# Side-chain changes in a minibinder against a CENP-V/GFA domain-containing protein

The site on this CENP-V/GFA domain-containing protein posed a mixed chemical problem. Aromatic and aliphatic side chains lay beside acids, amides and exposed backbone, so a binder had to cover nonpolar surface without leaving polar groups short of partners. All structures and binding effects described here came from computation rather than measurement.

Target sequence: MESIKNGSCLCKEVHYQLEGDFDCFYLCHCSYCQKDTGSAHSANLFSSNSRLKWTKGESYVRTFTLPSTRHVKSFCSKCGSALPSIQNNGELLVIPAGSLDTPITIKPNAHLFTDSRADWDNKLEALDSFTGLPS

Starting binder, 69 residues: SQEEIEREAKVILKELYAYMLRKLAELRAAGASGKEVEETRQAFIRQFFLLWMHFIGTGEEFEEWLRQQ

Folding the sequences together gives this model.
């Protein structure tokens, strides 16, 4: 029995299911990932043997490929949030960690492209922390 | 650019390959079996393969790169 994982977009109009296991989990700091996410890095799980099924709202899924690159983004056309993409003729499934509703049981393997890291993306763990909104 | 990403990704993969070799040596020194070492090596190679396909090119090109390491 293969593991079953569920995920969704921000507005919940798209739902998906994965059958299979993750091979690895990476945090990519390259400039494309920064632009794609509007943040410091992407956080993606990778799988070569998982099957993706859209269980709700497949018609809202859009895929963008940045011309002349290998950068691909699938997203919900209603809310914009990132969703899994199938790459390299079906050989590679890339899953945004934040789109998963099922707990992720593996840890990130490493940071990638840290030479491209935004200036503000250093020593973030040293910042003050609050359990809710700061007052 | 894609060319810059590919160049940097290859540097990262060489670093990860060197890291793998160090981890395998540590396993052998700790008494791990040959099977245990080979399984660990294959797990690393699978990760390199997926990163290659994501950032660089085809699986055939990856196999050629791997042979040269």
């Amino acid at each position: 029995m293969e593991s079953i994982k569920n995920g969704s977009c921000l507005c919940k109009e798209v739902h998906y299911q994965l059958e299979g296991d993750f091979d690895c989990f990476y945090l990519c700091h390259c400039s494309y990932c920064q632009k794609d996410t509007g943040s410091a890095h992407s956080a993606n799980l990778f799988s070569s043997n998982s099957r993706l099924k859209w269980t709700k709202g497949e018609s809202y899924v859009r895929t963008f490929t940045l011309p002349s690159t290998r950068h691909v983004k699938s997203f919900c056309s209603k809310c914009g949030s990132a969703l899994p993409s199938i790459q390299n003729n079906g050989e590679l499934l890339v899953i945004p960690a934040g789109s998963l509703d099922t707990p992720i049981t593996i840890k990130p393997n490493a940071h990638l492209f840290t030479d491209s890291r935004a200036d503000w993306d250093n020593k973030l763990e040293a910042l003050d922390s609050f359990t809710g909104l700061p007052s | 650019s894609q060319e810059e990403i590919e160049r940097e990704a290859k540097v990262i993969l060489k670093e990860l390959y060197a890291y793998m070799l160090r981890k395998l040596a540590e396993l052998r020194a700790a008494g791990a079996s040959g099977k245990e070492v080979e399984e660990t090596r294959q797990a690393f190679i699978r990760q390199f393969f997926l990163l290659w396909m994501h950032f660089i090119g085809t699986g055939e090109e990856f196999e050629e790169w791997l042979r040269q390491q």

In the starting model, the binder's first helix lay against target C30, Y32 and F113, while its second ran across target D23, Y26, F46 and L92. Each variant was made from the best design so far, called the template.

## L16->I and L51->F

Binder L16, in helix 1, grazed target Y26, and L51, in helix 2, packed against the same ring. In the prediction, this variant looked like a worse binder than the template and was dropped. It had no reliable bound pose, so crowding of Y26 by the larger phenylalanine was only one possible cause.

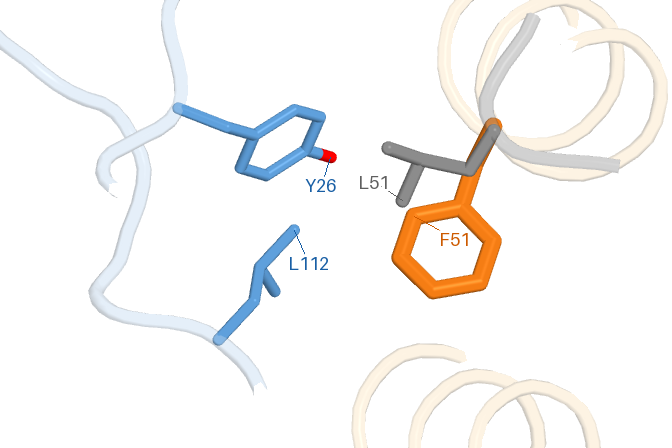
L51->F is shown near target Y26 and L112, with the old side chain gray, the new one orange and target residues blue. In every panel, a dashed line is a polar contact in that particular model; the description keeps to bonds found in a majority of the models.

## L50->S

Binder L50, in helix 2, rested against target D23, F46 and L92. With serine there, binding was expected to be stronger than the template's. S50 hydrogen-bonded to D23 and still touched F46, suggesting that a hydroxyl suited the neighboring carboxylate better than a hydrocarbon did.

Elsewhere, binder Q47 gained packing with target Y26, binder F49 reached target S48, and binder H54 formed a backbone hydrogen bond with target R70. Helix 1 lost some contact with target C30 and F113. This variant became the template.

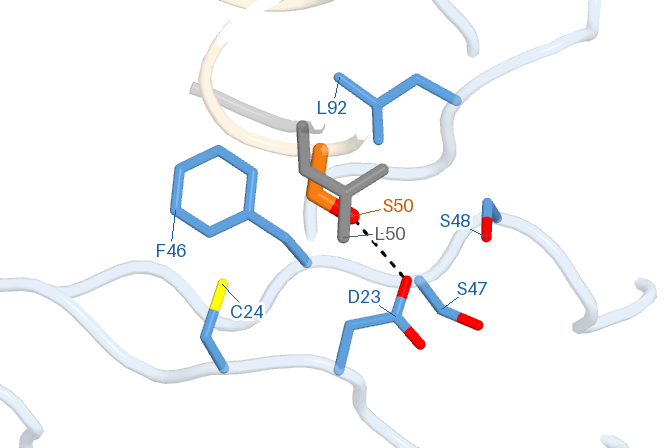
L50->S is shown among target D23, C24, F46, S47, S48 and L92.

## L51->N, H54->D and F55->M

In helix 2, binder L51 touched target Y26, and F55 met target C28, L112 and F113. Binder H54 lay against target F46 and L92 and hydrogen-bonded with Q87 and R70. Following these changes, the binder was predicted to bind far more weakly, and the template was kept. No dependable pose emerged. Placing an amide and a charge against nonpolar surface was plausibly costly, although the changes were not separated.

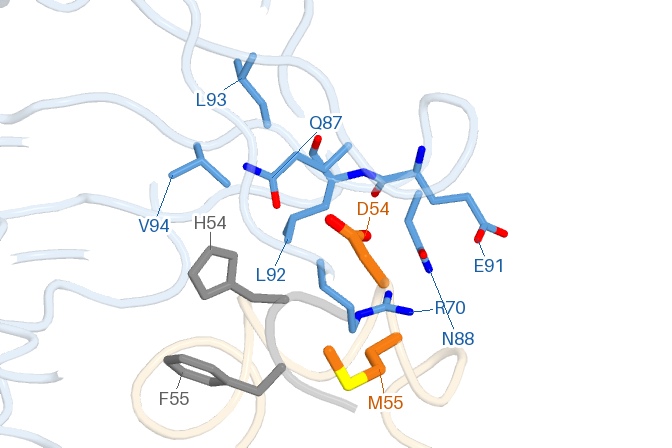
H54->D and F55->M are laid onto the earlier design's pose, near target residues including R70, Q87 and L92.

## I5->M

Binder I5, in helix 1, contacted target Y32 and F113. With methionine in its place, predicted affinity stayed about level. The longer side chain also reached target C30, and binder M53 gained a backbone hydrogen bond with target N88. These additions brought no clear benefit, and the template kept I5.

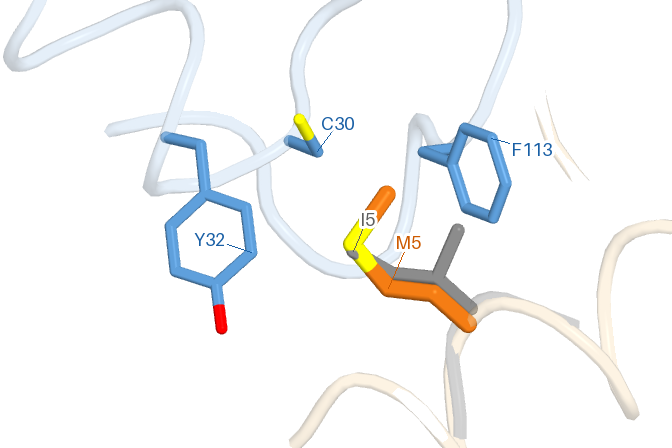
I5->M is shown beside target C30, Y32 and F113.

## E8->L, M53->Q and G59->R

Binder E8, in helix 1, touched target F113. Binder M53 lay across target N88, E91 and L92, and G59, in helix 3, skimmed the first two. Relative to the template, the changes were likely detrimental to modelled binding, and none was kept.

Binder L8 still touched F113, Q53 hydrogen-bonded to target S48 and N88, and R59 formed a salt bridge with E91. Binder G57, however, lost its backbone bond with N88. The new polar pairs may not have repaid the cost of shedding water.

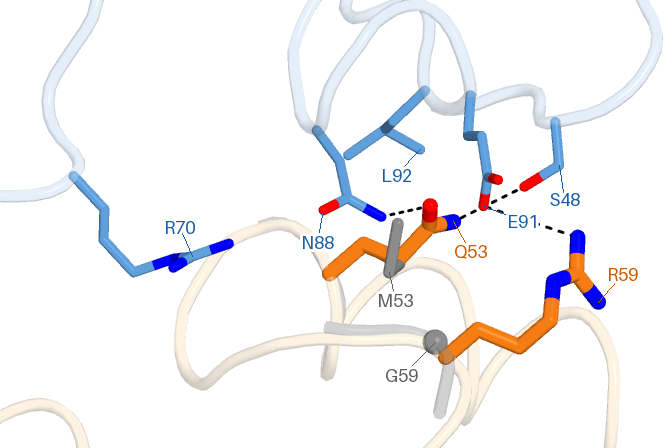
M53->Q and G59->R are shown with target S48, R70, N88, E91 and L92.

## E8->V and F55->Y

Binder E8 and F55 both touched target F113, with F55 also meeting target C28 and L112. Against the template, the computed binding outcome was a wash, and neither change was adopted. Both new residues preserved those contacts, suggesting room for a hydroxyl on the ring. Binder I12 regained target F113, while binder Q47 lost its packing with target Y26.

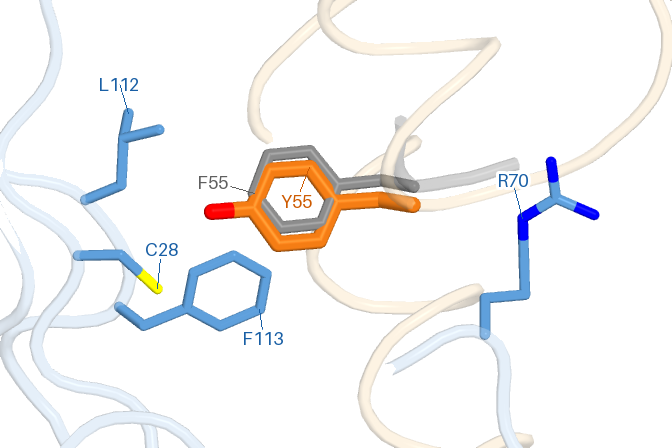
F55->Y is shown with target C28, R70, L112 and F113.

## E8->D, R46->E and H54->Q

Binder E8 contacted target F113, R46 lay against target D23, and H54 combined packing against target F46 and L92 with bonds to Q87 and R70. This variant looked like a far worse binder in the prediction and was discarded. Its pose was too uncertain to assign contacts. Glutamate may have repelled D23, and glutamine may have been a poor substitute for the flat histidine ring.

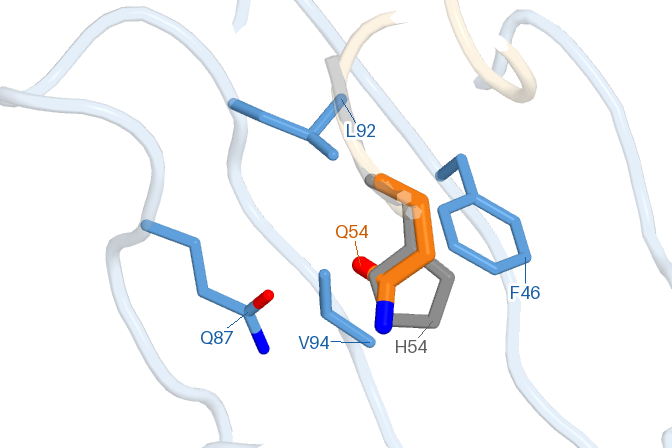
H54->Q is shown with target F46, Q87, L92 and V94.

## S1->N, E6->Q and A9->M

Binder S1, at the chain's start, and E6 and A9, in helix 1, only brushed target Y32, R70 and F113, respectively. Binding was expected to be stronger than the template's, and all three changes were carried forward.

N1 and Q6 remained marginal, whereas M9 packed against target L112 and F113. Binder G57 lost its backbone bond with target N88. Better coverage of the nonpolar patch by methionine was the most evident explanation, but no variant isolated it.

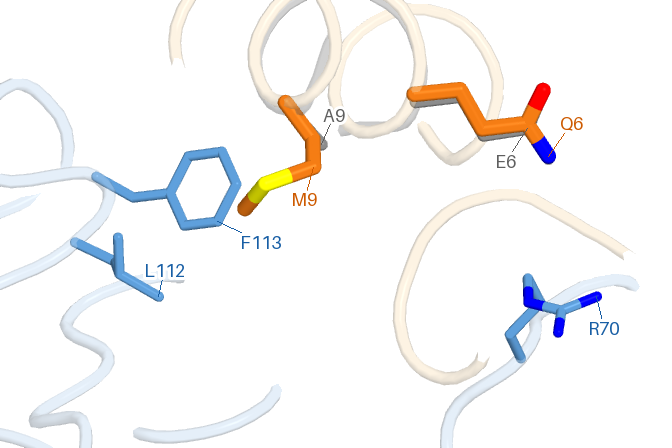
A9->M and E6->Q are shown near target R70, L112 and F113.

## E8->I, R46->Q and F49->W

Binder E8, R46 and F49 touched target F113, D23 and S48, respectively. Following these changes, the modelled binder bound more weakly, so the template stood.

Those contacts persisted, Q46 added a hydrogen bond to S48, and W49 reached target E91 and L92. However, binder M9, Q47 and M53 lost packing with target L112, Y26 and E91, respectively. The bulky indole may have displaced its neighbors, and removing a positive charge beside D23 may also have mattered.

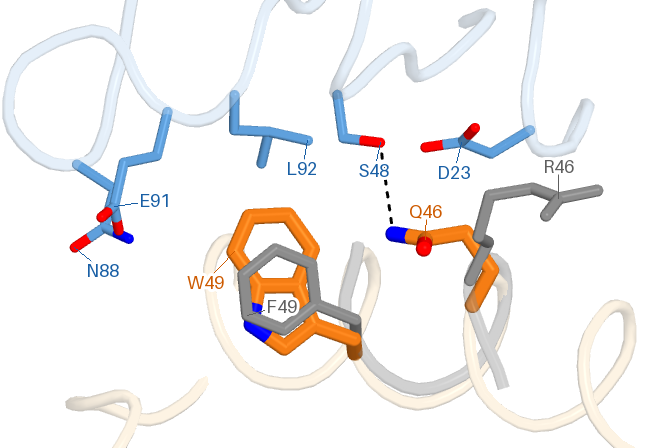
F49->W and R46->Q are shown with target D23, S48, N88, E91 and L92.

## I5->M alongside M9

Binder I5 still contacted target Y32 and F113, now with M9 a helical turn away. With methionine at position 5, computed affinity again stayed put, and the change was not kept. M5 reached target C30 as before, and binder G57 recovered its backbone bond with target N88. Methionine's greater flexibility may have offset the added contact.

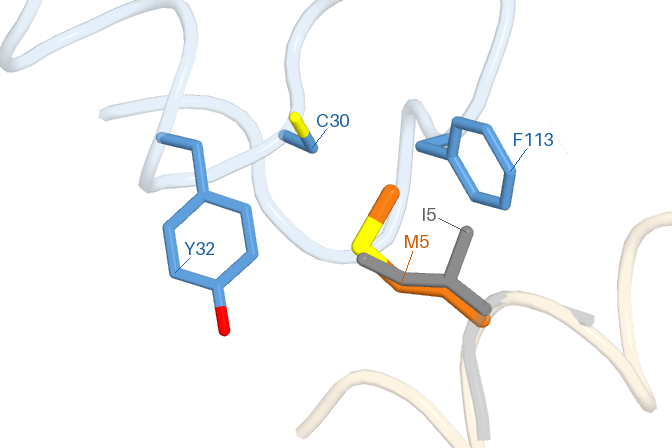
I5->M is shown against target C30, Y32 and F113.

## L66->F

Binder L66, in helix 3, had no persistent contact with the target. The change was predicted to be neutral for binding, and leucine was retained. Phenylalanine made no lasting contact either, consistent with a position outside the interface.

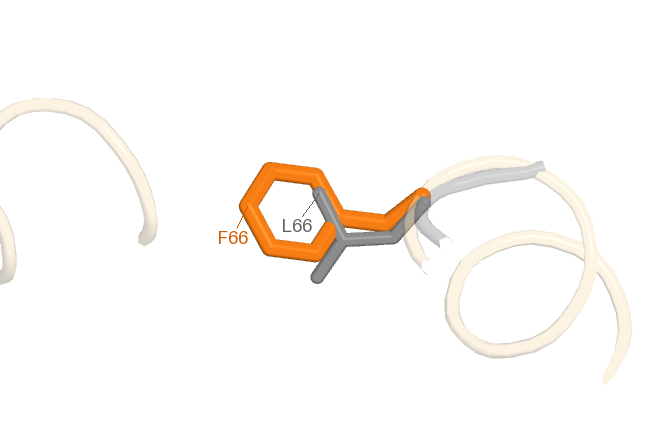
L66->F is shown with no target residue near enough to draw.

## I5->M, E8->Q and F49->R

Binder I5 touched target Y32 and F113, E8 touched target F113, and F49 lay against target S48. The predicted binding outcome was a gain, and this variant became the template.

M5 added target C30, Q8 stayed on F113, and R49 had no stable target partner. Binder M53 and G57 both gained backbone bonds with target N88. Because I5->M alone had been neutral, the gain probably required at least one of the other changes. Both made the binder's charge more positive, which may have suited a site containing D23 and E91.

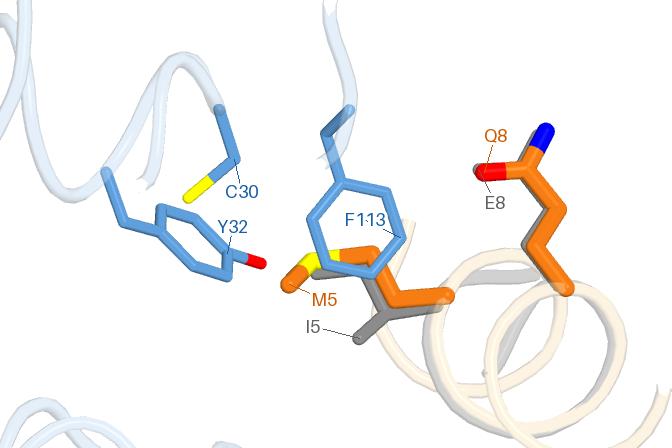
I5->M and E8->Q are shown with target C30, Y32 and F113.

## R46->F, L51->E and H54->Y

In this template, binder R46 formed a salt bridge with target D23, L51 covered target Y26, and H54 engaged target F46, R70, Q87 and L92. Binding was expected to be far weaker than the template's, and the variant was set aside. It could not be placed reliably. Losing the salt bridge, burying an acid against Y26 and overfilling the histidine's space were all plausible causes.

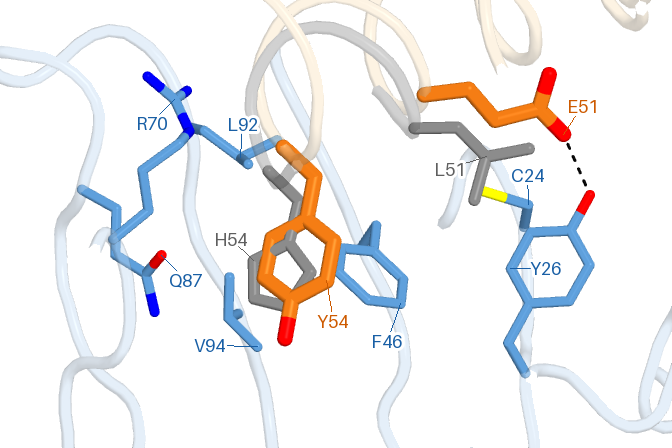
H54->Y and L51->E are shown among target residues including Y26, F46, Q87 and L92.

## Q47->Y, L51->I and G57->F

Binder Q47 touched target C24 and hydrogen-bonded to target Y26, which binder L51 also contacted. Binder G57, in the loop after helix 2, made backbone bonds with target R70 and N88. Following these changes, predicted binding was far weaker, and none was retained. No trustworthy pose was available to explain this. The new rings may have caused crowding, or the loop may have needed glycine's backbone freedom.

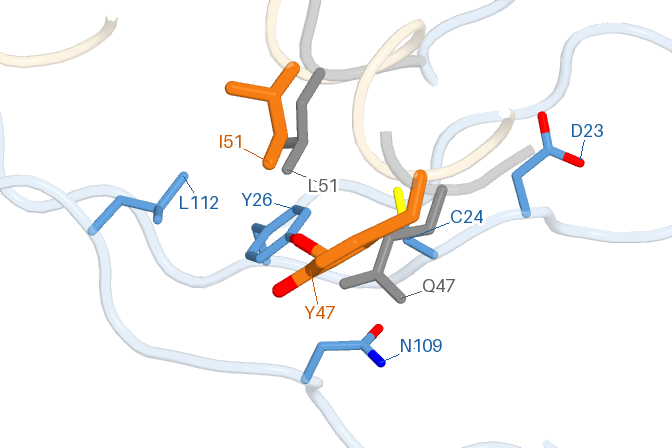
Q47->Y and L51->I are shown near target D23, C24, Y26, N109 and L112.

## Y19->Q and W52->Y

Binder Y19, in helix 1, made no sustained target contact, and W52, in helix 2, only grazed target R70. With both replaced, predicted affinity increased, and the pair was carried forward. Neither new residue held a contact with the target, so direct interactions did not explain the gain. An effect on the packing of the binder's own helices was possible.

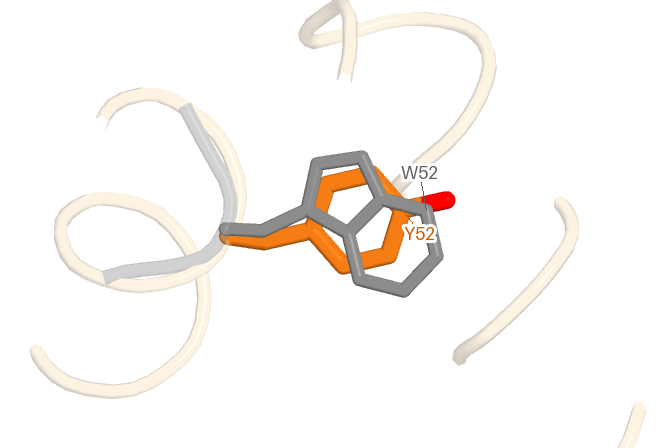
W52->Y is shown with no target residue within drawing range.

## M9->F, F55->L and G57->Q

Binder M9 and F55 both packed against target L112 and F113, while F55 and G57 made backbone bonds with target R70 and N88, respectively. Relative to the template, these changes were predicted to be strongly detrimental to binding, and they were dropped.

F9 lost steady contact, L55 retained only F113, and Q57 merely brushed R70 and N88. Binder Q8 and S50 also came away from target F113 and F46, respectively, and binder M53 lost its backbone bond with N88. Such widespread losses suggested that the whole binder sat less snugly.

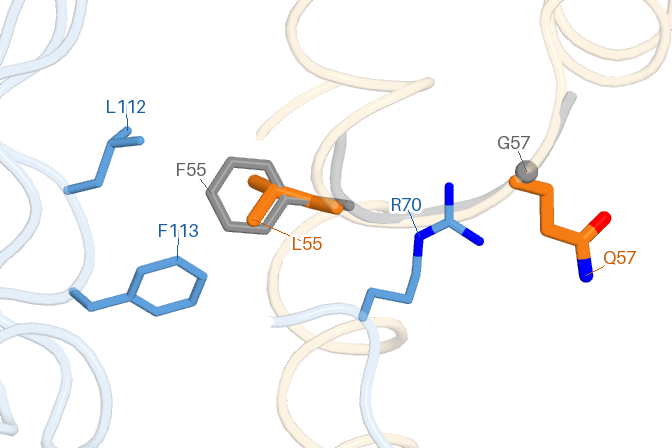
F55->L and G57->Q are shown with target R70, L112 and F113.

## The final design

The best design was the variant that introduced Y19->Q and W52->Y, which also carried S1->N, I5->M, E6->Q, E8->Q, A9->M, F49->R and L50->S. It was predicted to bind far better than the starting design, with a confidently modelled interface.

Final sequence: NQEEMQRQMKVILKELYAQMLRKLAELRAAGASGKEVEETRQAFIRQFRSLYMHFIGTGEEFEEWLRQQ

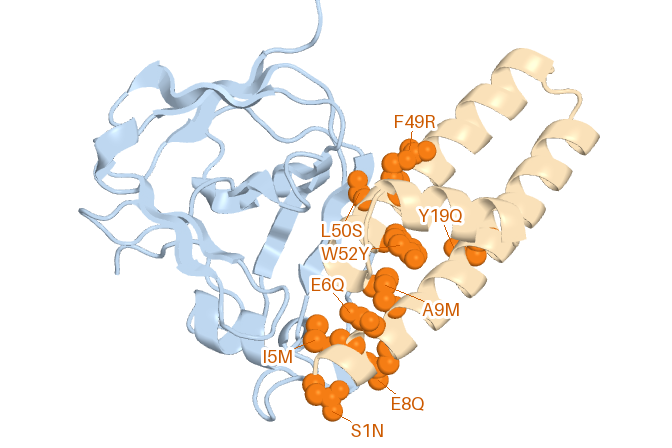
The final complex is shown with the target pale blue, the binder pale orange and side chains that differ from the start as orange spheres.

## What the predictions favored

Helix 2 carried much of the interface. The predictions favored a small hydrogen-bonding side chain at binder position 50, beside target D23, and this was the only gain traced to a single change. The best design also kept R46 paired with that acid, Q47 and L51 against target Y26, M53 across target N88, E91 and L92, and H54 between target F46 and Q87.

Over target L112 and F113, the favored designs placed a flexible nonpolar side chain at binder position 9 and an aromatic ring at 55. Position 5 accepted isoleucine or methionine, and position 8 reached F113 with several different side chains. Glycine at 57 accompanied a run of backbone hydrogen bonds with target R70, N88 and E91.

Every variant that replaced binder R46, Q47, L51, M53, H54 or G57 fared worse, although always with other changes present. With that caveat, the predictions argued against acids at 46, 51 or 54, larger rings at 49, 51 or 54, bulk at 57, and new contacts gained at the expense of existing ones.